Binder edits at a loop tyrosine and neighboring strands of an acetyltransferase

A tyrosine in a loop near the N-terminus of the target acetyltransferase offers a binder both an aromatic ring for packing and a hydroxyl for hydrogen bonding. Beside it lie strands with mixed hydrophobic and charged side chains. The binder is a 79-residue minibinder. All structures here are predicted, and every binding outcome is computed from them rather than measured.

Target sequence: MLVMSDKQLPKHILTSIDSYIPFSIEFTDSRLADLYWRCGNGKTCLFELGLSNTGEVIHITLVSINNSNILKNSSNFEFTFPVKNFLPKFDVSDWNIMSEDYSSIFKDDFGCELQLVIGLDYLVLNFLNYEKSIFYFKNEELYFGLNSNKELSSILLTHITAEEIEILKRNF

Starting binder sequence: GSFRFPGGVILPEEEIERLTRLVLFIARKFTKPPSPQEQLKEVSEETVKYTLSKRLENLGVKWEDIKDLLFERAREIVQ

This is the structural model for those sequences.
Amino acid sequence: MLVMSDKQLPKHILTSIDSYIPFSIEFTDSRLADLYWRCGNGKTCLFELGLSNTGEVIHITLVSINNSNILKNSSNFEFTFPVKNFLPKFDVSDWNIMSEDYSSIFKDDFGCELQLVIGLDYLVLNFLNYEKSIFYFKNEELYFGLNSNKELSSILLTHITAEEIEILKRNF
Amino acid sequence: GSFRFPGGVILPEEEIERLTRLVLFIARKFTKPPSPQEQLKEVSEETVKYTLSKRLENLGVKWEDIKDLLFERAREIVQ
């Protein structure tokens, strides 16, 4: 699991929803990740978050998700919890980097159950095995849901076009 | 060009190229080996099948009818 250790000022993002990948998010500084956190089941459900050596978020990709873990919701999204305009930085002390071992840059949490909720103009990715999010860090249309232990427990993407929602419903 | 499949399904070359690139992407994301050649060898066929299943269903193509083509083309790309 990823635990927030610090915060940073918001950055401009580029979001992508297409017929290949449910969603991906990059920052406009186009930086390569140093570390990778992956969760899901490692076979048919995979979420990947790229990090810098200091725990900055570099990119976010929902690579694949089982259709049975997708819910469609006709309600509008409403925030009932605090929101602050920051990007989280995550604790990366659990990576034991070894220069001779390429796999050491990966941390896999394959006990994580993913749920994707597709709303009218938003989507939510929940990490179901974690305590629920109780506050959010917002960066443009992207929100990081954090629980009482400061664990990343959900991802919210808002202002999704009707065309993009249709792509999601048709292809996933 | 185009490719013909059972059931009268015809896919253009560009769709085959996109599916092939998606196989390589899946192999990279689901594995850890440093090279695309190793990633393609390591990835479970079942993982690729499942990840592509909805897209293949929408195209009207069965996995069993296209899998060998996609993996052969993916191998050609990574040599």
């Amino acid at each position: 699991m990823l635990v927030m250790s610090d915060k940073q000022l918001p950055k401009h993002i580029l979001t992508s929803i297409d017929s290949y990948i449910p969603f991906s998010i990059e920052f406009t500084d186009s930086r390569l990740a140093d570390l990778y956190w992956r969760c899901g089941n490692g076979k048919t459900c995979l979420f990947e978050l790229g990090l810098s050596n200091t725990g900055e978020v570099i990119h976010i990709t929902l690579v694949s998700i089982n259709n049975s873990n997708i819910l469609k919701n006709s309600s509008n999204f409403e925030f009932t919890f605090p929101v602050k305009n920051f990007l989280p930085k995550f604790d990366v002390s659990d990576w034991n980097i070894m220069s001779e071992d390429y796999s050491s840059i990966f941390k896999d949490d394959f006990g994580c159950e993913l749920q994707l909720v597709i709303g009218l103009d938003y989507l939510v990715l929940n990490f179901l095995n974690y305590e629920k999010s109780i506050f959010y860090f917002k960066n443009e249309e992207l929100y990081f849901g954090l629980n009482s232990n400061k664990e990343l427990s959900s991802i919210l993407l808002t202002h999704i076009t009707a065309e993009e929602i249709e792509i999601l419903k048709r292809n996933f | 060009g185009s490719f013909r499949f059972p059931g009268g399904v015809i896919l253009p070359e560009e769709e085959i190229e996109r599916l092939t690139r998606l196989v390589l992407f899946i192999a990279r994301k689901f594995t850890k080996p440093p090279s695309p050649q190793e990633q393609l060898k390591e990835v479970s066929e079942e993982t690729v099948k499942y990840t592509l299943s909805k897209r293949l269903e929408n195209l009207g193509v069965k996995w069993e009818d296209i899998k060998d083509l996609l993996f052969e083309r993916a191998r050609e790309i990574v040599q």

Initially, binder R18 and L22 in helix 1 and R55 in helix 3 pack against the tyrosine, target Y20. Binder K29 and F30 rest on the strand region, and the following loop reaches target Y102. Each variant is built on and compared with the reference, the best design so far. All edits are to the binder.

R18I, L22E and T51Y together lower predicted affinity. The binder shifts pose: positions 18 and 22 leave target Y20 for T44 and V63, while Y51 in helix 3 hydrogen-bonds to target R38 and E48. These new bonds apparently do not make up for the original arrangement.

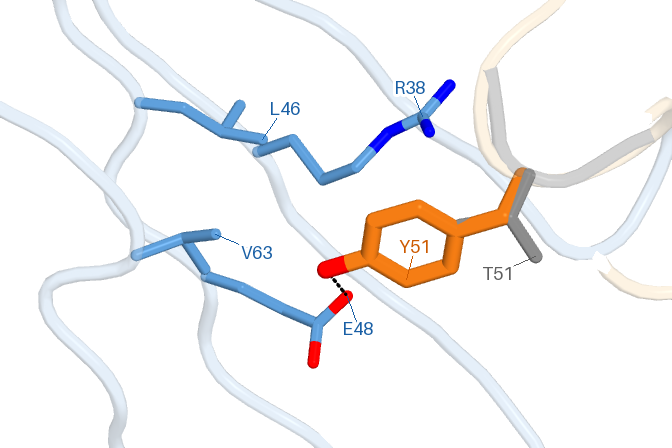
T51Y near target R38, L46, E48 and V63, with the old binder overlaid on the new pose, the old side chain gray, the new one orange and target residues blue. Only one of the repeated predictions is pictured each time, with dashes for its possible hydrogen bonds; some don't hold up in repeat predictions, and the text doesn't count them.

R18L, F25S and Y50G are predicted to destabilize the complex greatly. No reliable pose emerges. In the reference, R18 hydrogen-bonds to target Y20, F25 packs against target I21, and Y50 in helix 3 meets target T44 and N66. Removing two rings and a hydrogen-bond donor plausibly leaves too little support.

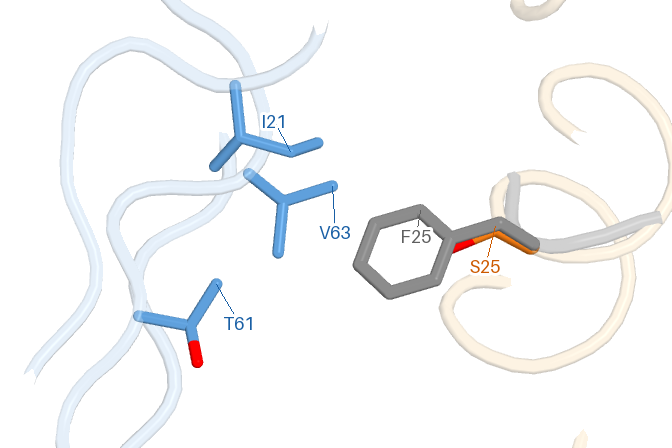
F25S near target I21, T61 and V63, with the variant overlaid on the earlier pose.

With L22H and T31S, predicted affinity is much higher. H22 packs on target Y20 as leucine did, and S31 in the loop keeps the backbone hydrogen bond to target R38. Binder L19 now also meets Y20, and R55 gains a hydrogen bond to target N171. A small polar ring may suit the tyrosine, though neither edit is isolated. Both are carried into the new reference.

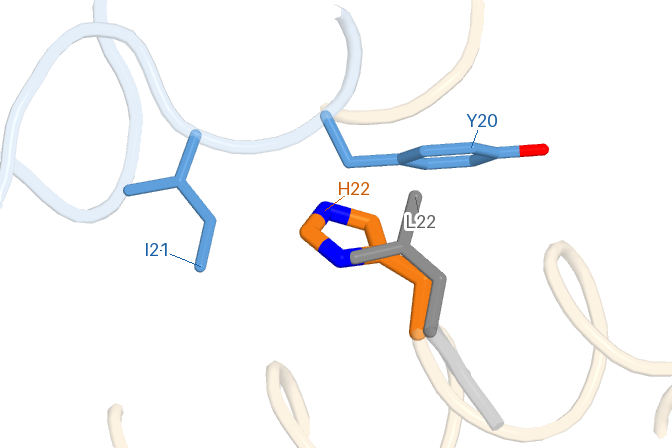
L22H beside target Y20 and I21.

The variant with L19V, K54Y and R55W has lower predicted affinity. V19 and W55 still contact target Y20, and Y54 in helix 3 adds a hydrogen bond to target N67. However, the arginine's hydrogen bonds to target S19 and N171 disappear, as do the contacts of binder E15 with Y20 and binder F25 with target V63. These losses may outweigh the gain.

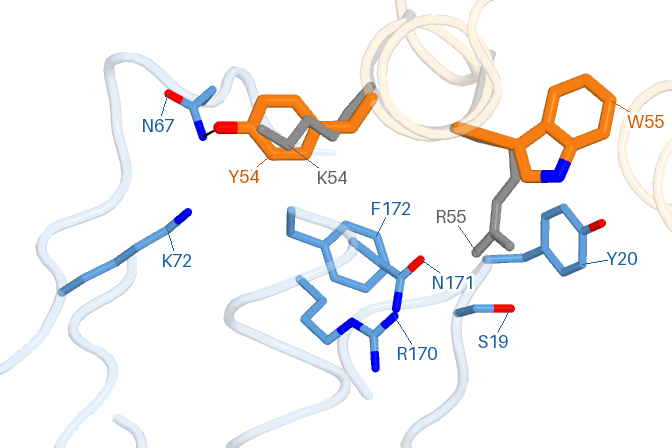
K54Y and R55W among target S19, Y20, N67, N171 and F172.

Combining K29V, Y50F and K54A gives much lower predicted affinity. The binder cannot be placed reliably. Valine cannot reproduce the salt bridge from K29 to target E48, and alanine lacks the reach of K54 toward target N171 and F172. Y50F keeps the ring that lay on target T44, making it chemically the mildest edit.

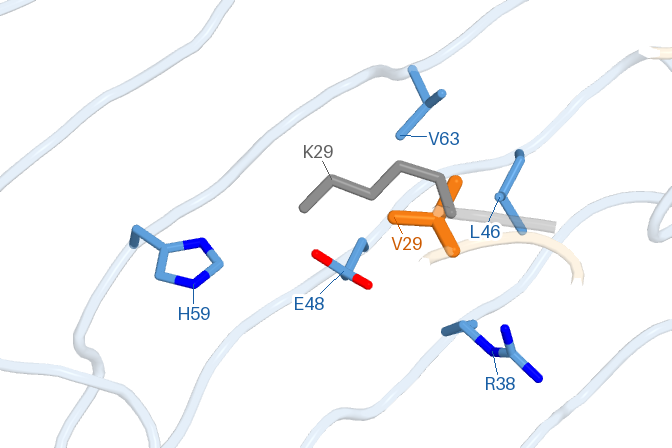
K29V near target R38, L46, E48 and V63.

E15Y, K29R and T47S are predicted to destabilize the complex strongly. The pose is uncertain. Previously, E15 in helix 1 hydrogen-bonded to target Y20, and T47 in helix 3 packed on target K43 and bonded to its backbone. Arginine preserves the charge facing target E48, so charge at position 29 is not enough in this combination.

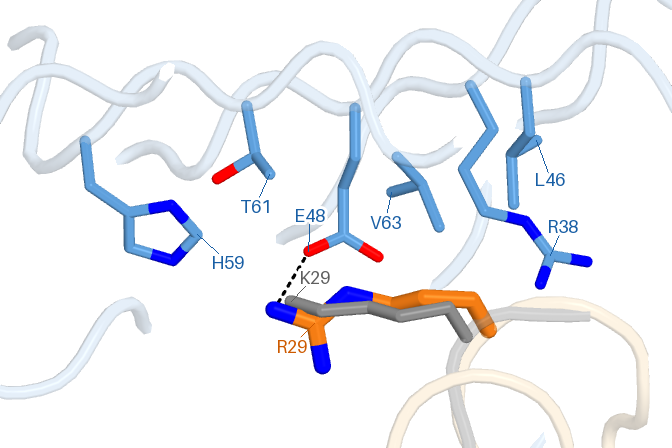
K29R near target R38, E48, T61 and V63.

Predicted affinity is lower with L19M, F30V and S31A. M19 stays on target Y20, but where F30 covered target G42, K43, T44, L46 and S64, valine reaches only K43. The hydrogen bonds from position 31 to target R38 and from binder T47 to K43 also vanish. Valine is probably too small for this patch.

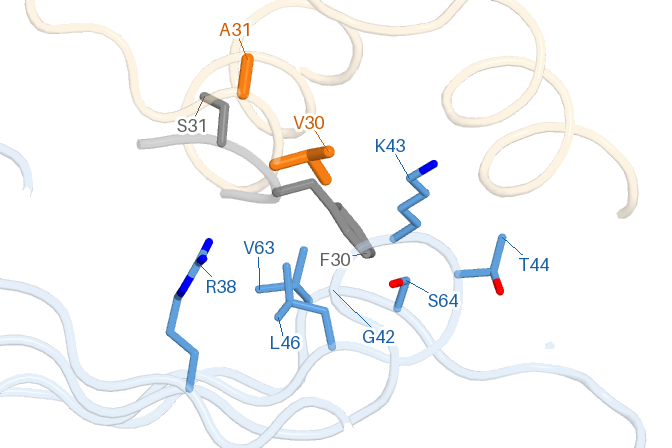
F30V and S31A near target R38, K43, L46 and S64.

I26R, F30W and Y50Q make predicted affinity much lower. No dependable pose is found. I26 in helix 1 only grazed target V63, and arginine brings charge toward that nonpolar side chain. Tryptophan may crowd the patch F30 occupied, while glutamine removes the ring from target T44.

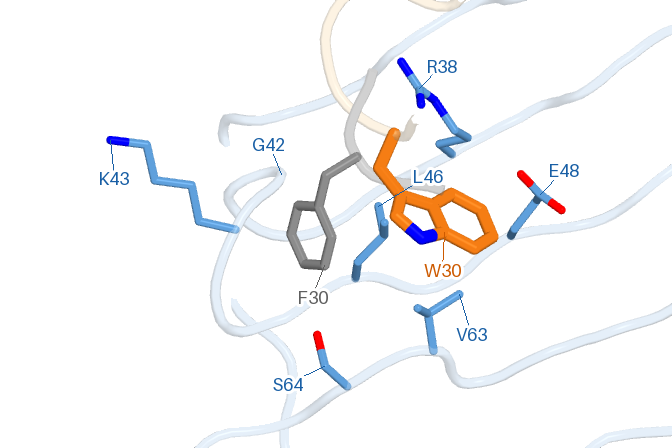
F30W near target G42, K43, L46 and V63.

For L19V with K54D, predicted affinity is far lower. V19 remains on target Y20, but D54 scarcely reaches target N171 and F172, where lysine packed. Binder N58 gains a hydrogen bond to N171. The earlier L19V variant kept this packing and lost less, which suggests that a short acid suits position 54 poorly, although other edits differ.

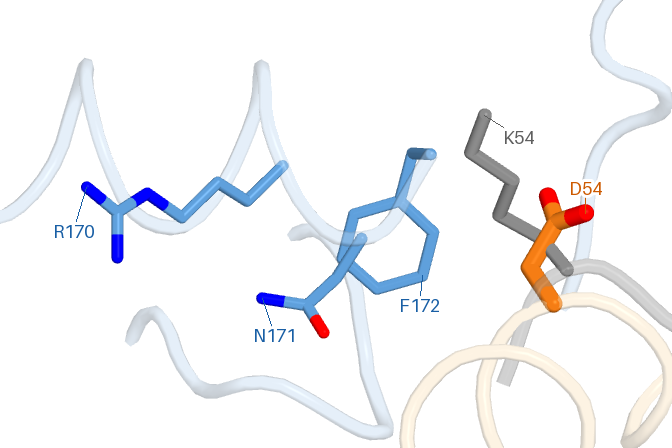
K54D beside target R170, N171 and F172.

A large predicted destabilization follows E15V, F25L and F30Q. The model offers no trustworthy pose. Valine cannot hydrogen-bond to target Y20 as E15 did, leucine offers target I21 and V63 less surface than F25, and glutamine puts a polar group where F30 met target L46.

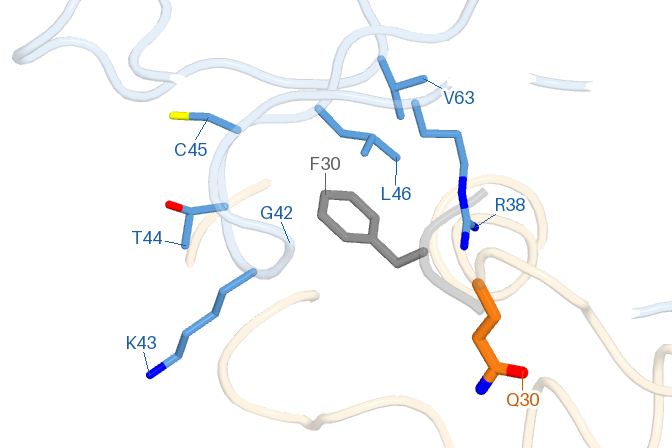
F30Q near target G42, K43, T44 and L46, with the variant overlaid on the earlier pose.

T51S and N58V leave predicted affinity about unchanged. In helix 3, S51 largely withdraws from target S64, and V58 packs on target R170 where asparagine hydrogen-bonded to its backbone. Binder L52 gains contact with target Y20. The exchanges may balance, and the reference stands.

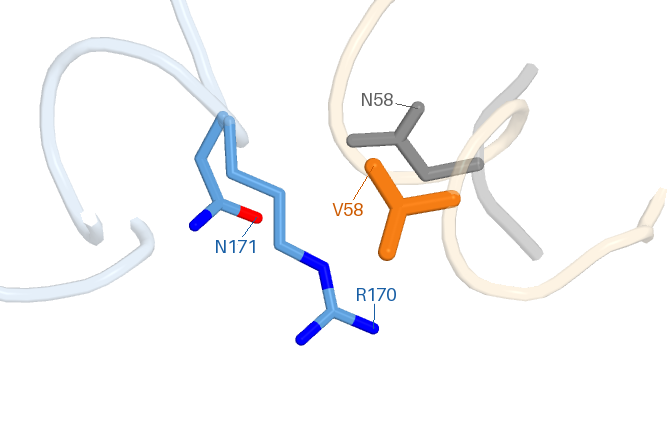
N58V beside target R170 and N171.

With E15N and K29Q, predicted affinity is much lower. The binder's placement is unreliable. Both edits replace a charge with a neutral amide, removing the salt bridge to target E48 and shortening the side chain that reached target Y20.

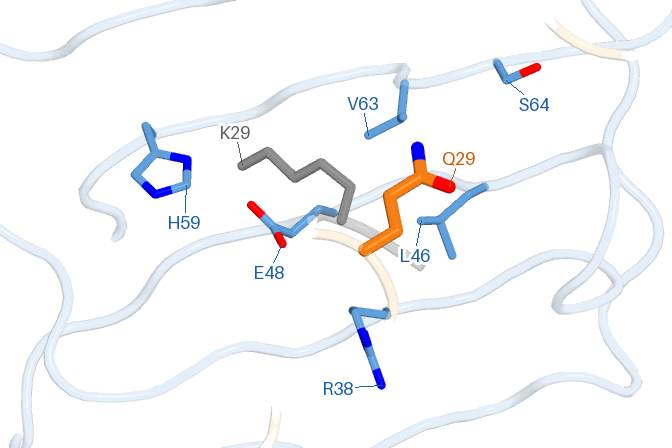
K29Q near target R38, E48 and V63, with the variant overlaid on the earlier pose.

H22W and I26Y are predicted to destabilize the complex substantially. W22 contacts target I21 as well as Y20, and Y26 packs on target V63 and hydrogen-bonds to the Y20 backbone. Yet binder F25 loses V63, and binder S31 loses its bond to target R38. The larger rings may displace helix 1 and the loop after it.

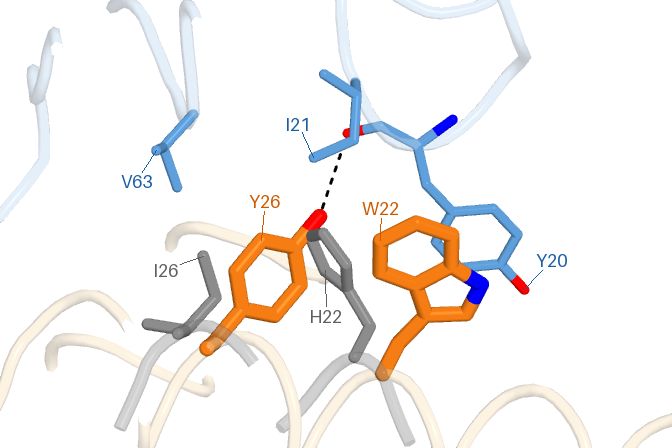
H22W and I26Y beside target Y20, I21 and V63.

P33E with T51S gives higher predicted affinity. Loop position 33 only brushes target Y102 before and after, S51 again retreats from target S64, and binder L52 again meets target Y20. T51S brought no gain alongside N58V, so P33E may contribute, but the contacts do not show how. This variant becomes the reference.

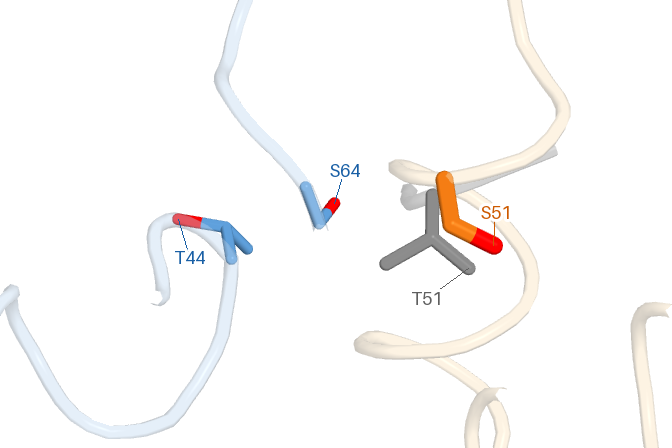
T51S near target T44 and S64.

E15V and K29N lower predicted affinity sharply. V15 hardly reaches target Y20, and the hydrogen bonds to Y20 from position 15 and binder R55 are gone. N29 retains the backbone bond to target R38 and packing on target V63 but loses target E48. The missing polar contacts are a likely cause, despite new ones from R55 to target S19 and N171.

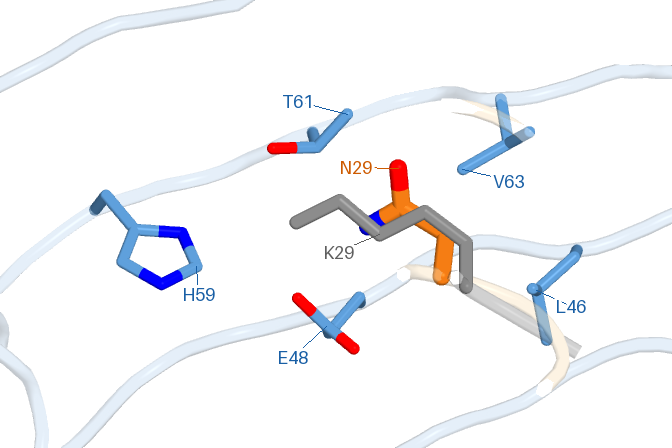
K29N near target L46, E48 and V63.

Predicted affinity is also far lower for H22K with T47V. K22 packs on target Y20 and bonds to its backbone, and binder E46 gains a salt bridge to target K43. V47 still packs on K43 but has no hydroxyl for its backbone, and binder F30 loses target S64. Losing that hydroxyl or the histidine ring may be responsible.

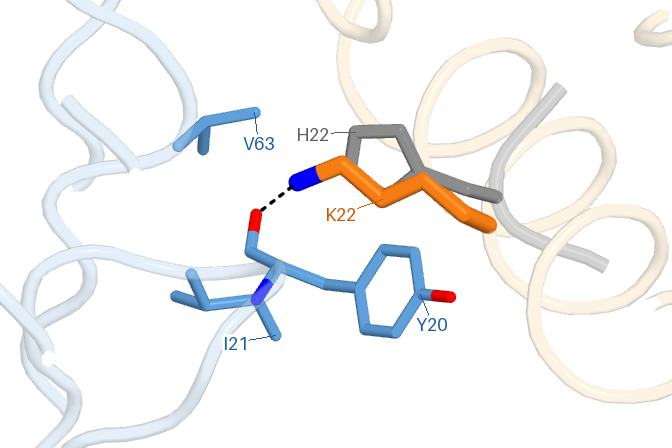
H22K beside target Y20, I21 and V63.

E33R, Q37E and N58V are predicted to stabilize the complex. R33 remains marginal to target Y102, position 37 in helix 2 has no persistent target contact before or after, and V58 trades a hydrogen bond for packing on target R170. Binder R18 gains a salt bridge to target D18, while binder R55 gains packing on target S19 and loses its hydrogen bond to Y20. The benefit may be indirect. All three edits enter the reference.

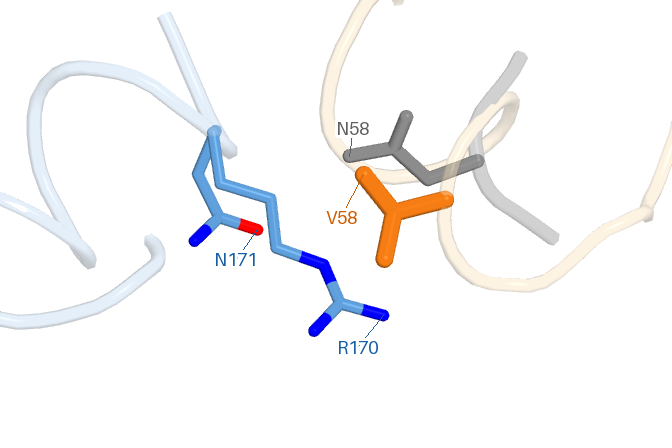
N58V next to target R170 and N171.

K32Q and R33I produce no appreciable change in predicted affinity. In the loop, Q32 keeps packing on target S103 and F106 and replaces a salt bridge to target D108 with a hydrogen bond. Relief of lysine's repulsion with target R38 may offset this. I33 only skims target Y102, and binder R18 loses its salt bridge. The reference is retained.

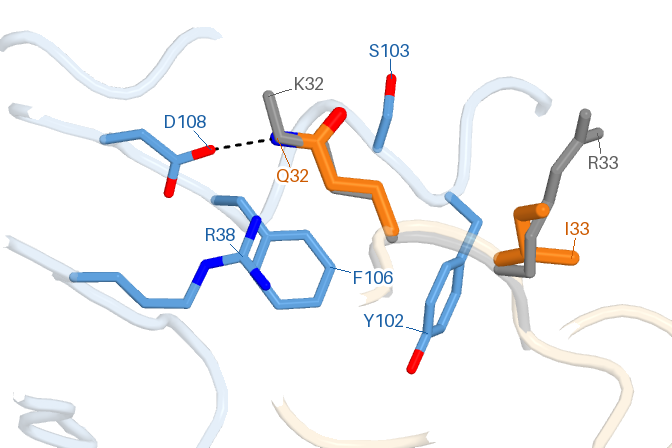
K32Q and R33I near target R38, Y102, F106 and D108.

The best design carries L22H, T31S, P33R, Q37E, T51S and N58V. Its interface is modelled with confidence, and its predicted affinity is much higher than that of the starting design.

Final binder sequence: GSFRFPGGVILPEEEIERLTRHVLFIARKFSKRPSPEEQLKEVSEETVKYSLSKRLEVLGVKWEDIKDLLFERAREIVQ

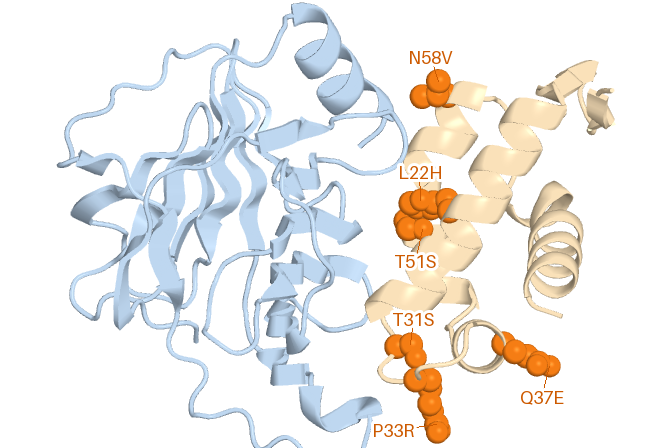
The final complex, with the target pale blue, the binder pale orange and side chains that differ from the start as orange spheres.

Because edits came in groups, preferences at single positions are inferences. The predictions favor enclosing target Y20 with a hydrogen-bonding acid at binder position 15, arginines at 18 and 55, leucines at 19 and 52, and histidine at 22. Across the strand region, they favor phenylalanine at binder 25 and 30, lysine at 29 to pair with target E48, and serine at 31, whose contact with target R38 is a backbone bond. In binder helix 3, they favor threonine at 47 for the target K43 backbone, tyrosine at 50 on target T44, and a long side chain at 54 against target N171 and F172. Binder positions 32, 33 and 58 appear more tolerant. The predictions disfavor bulky rings at both 22 and 26, an acid at 54, and any tested replacement of E15, F25, K29 or F30.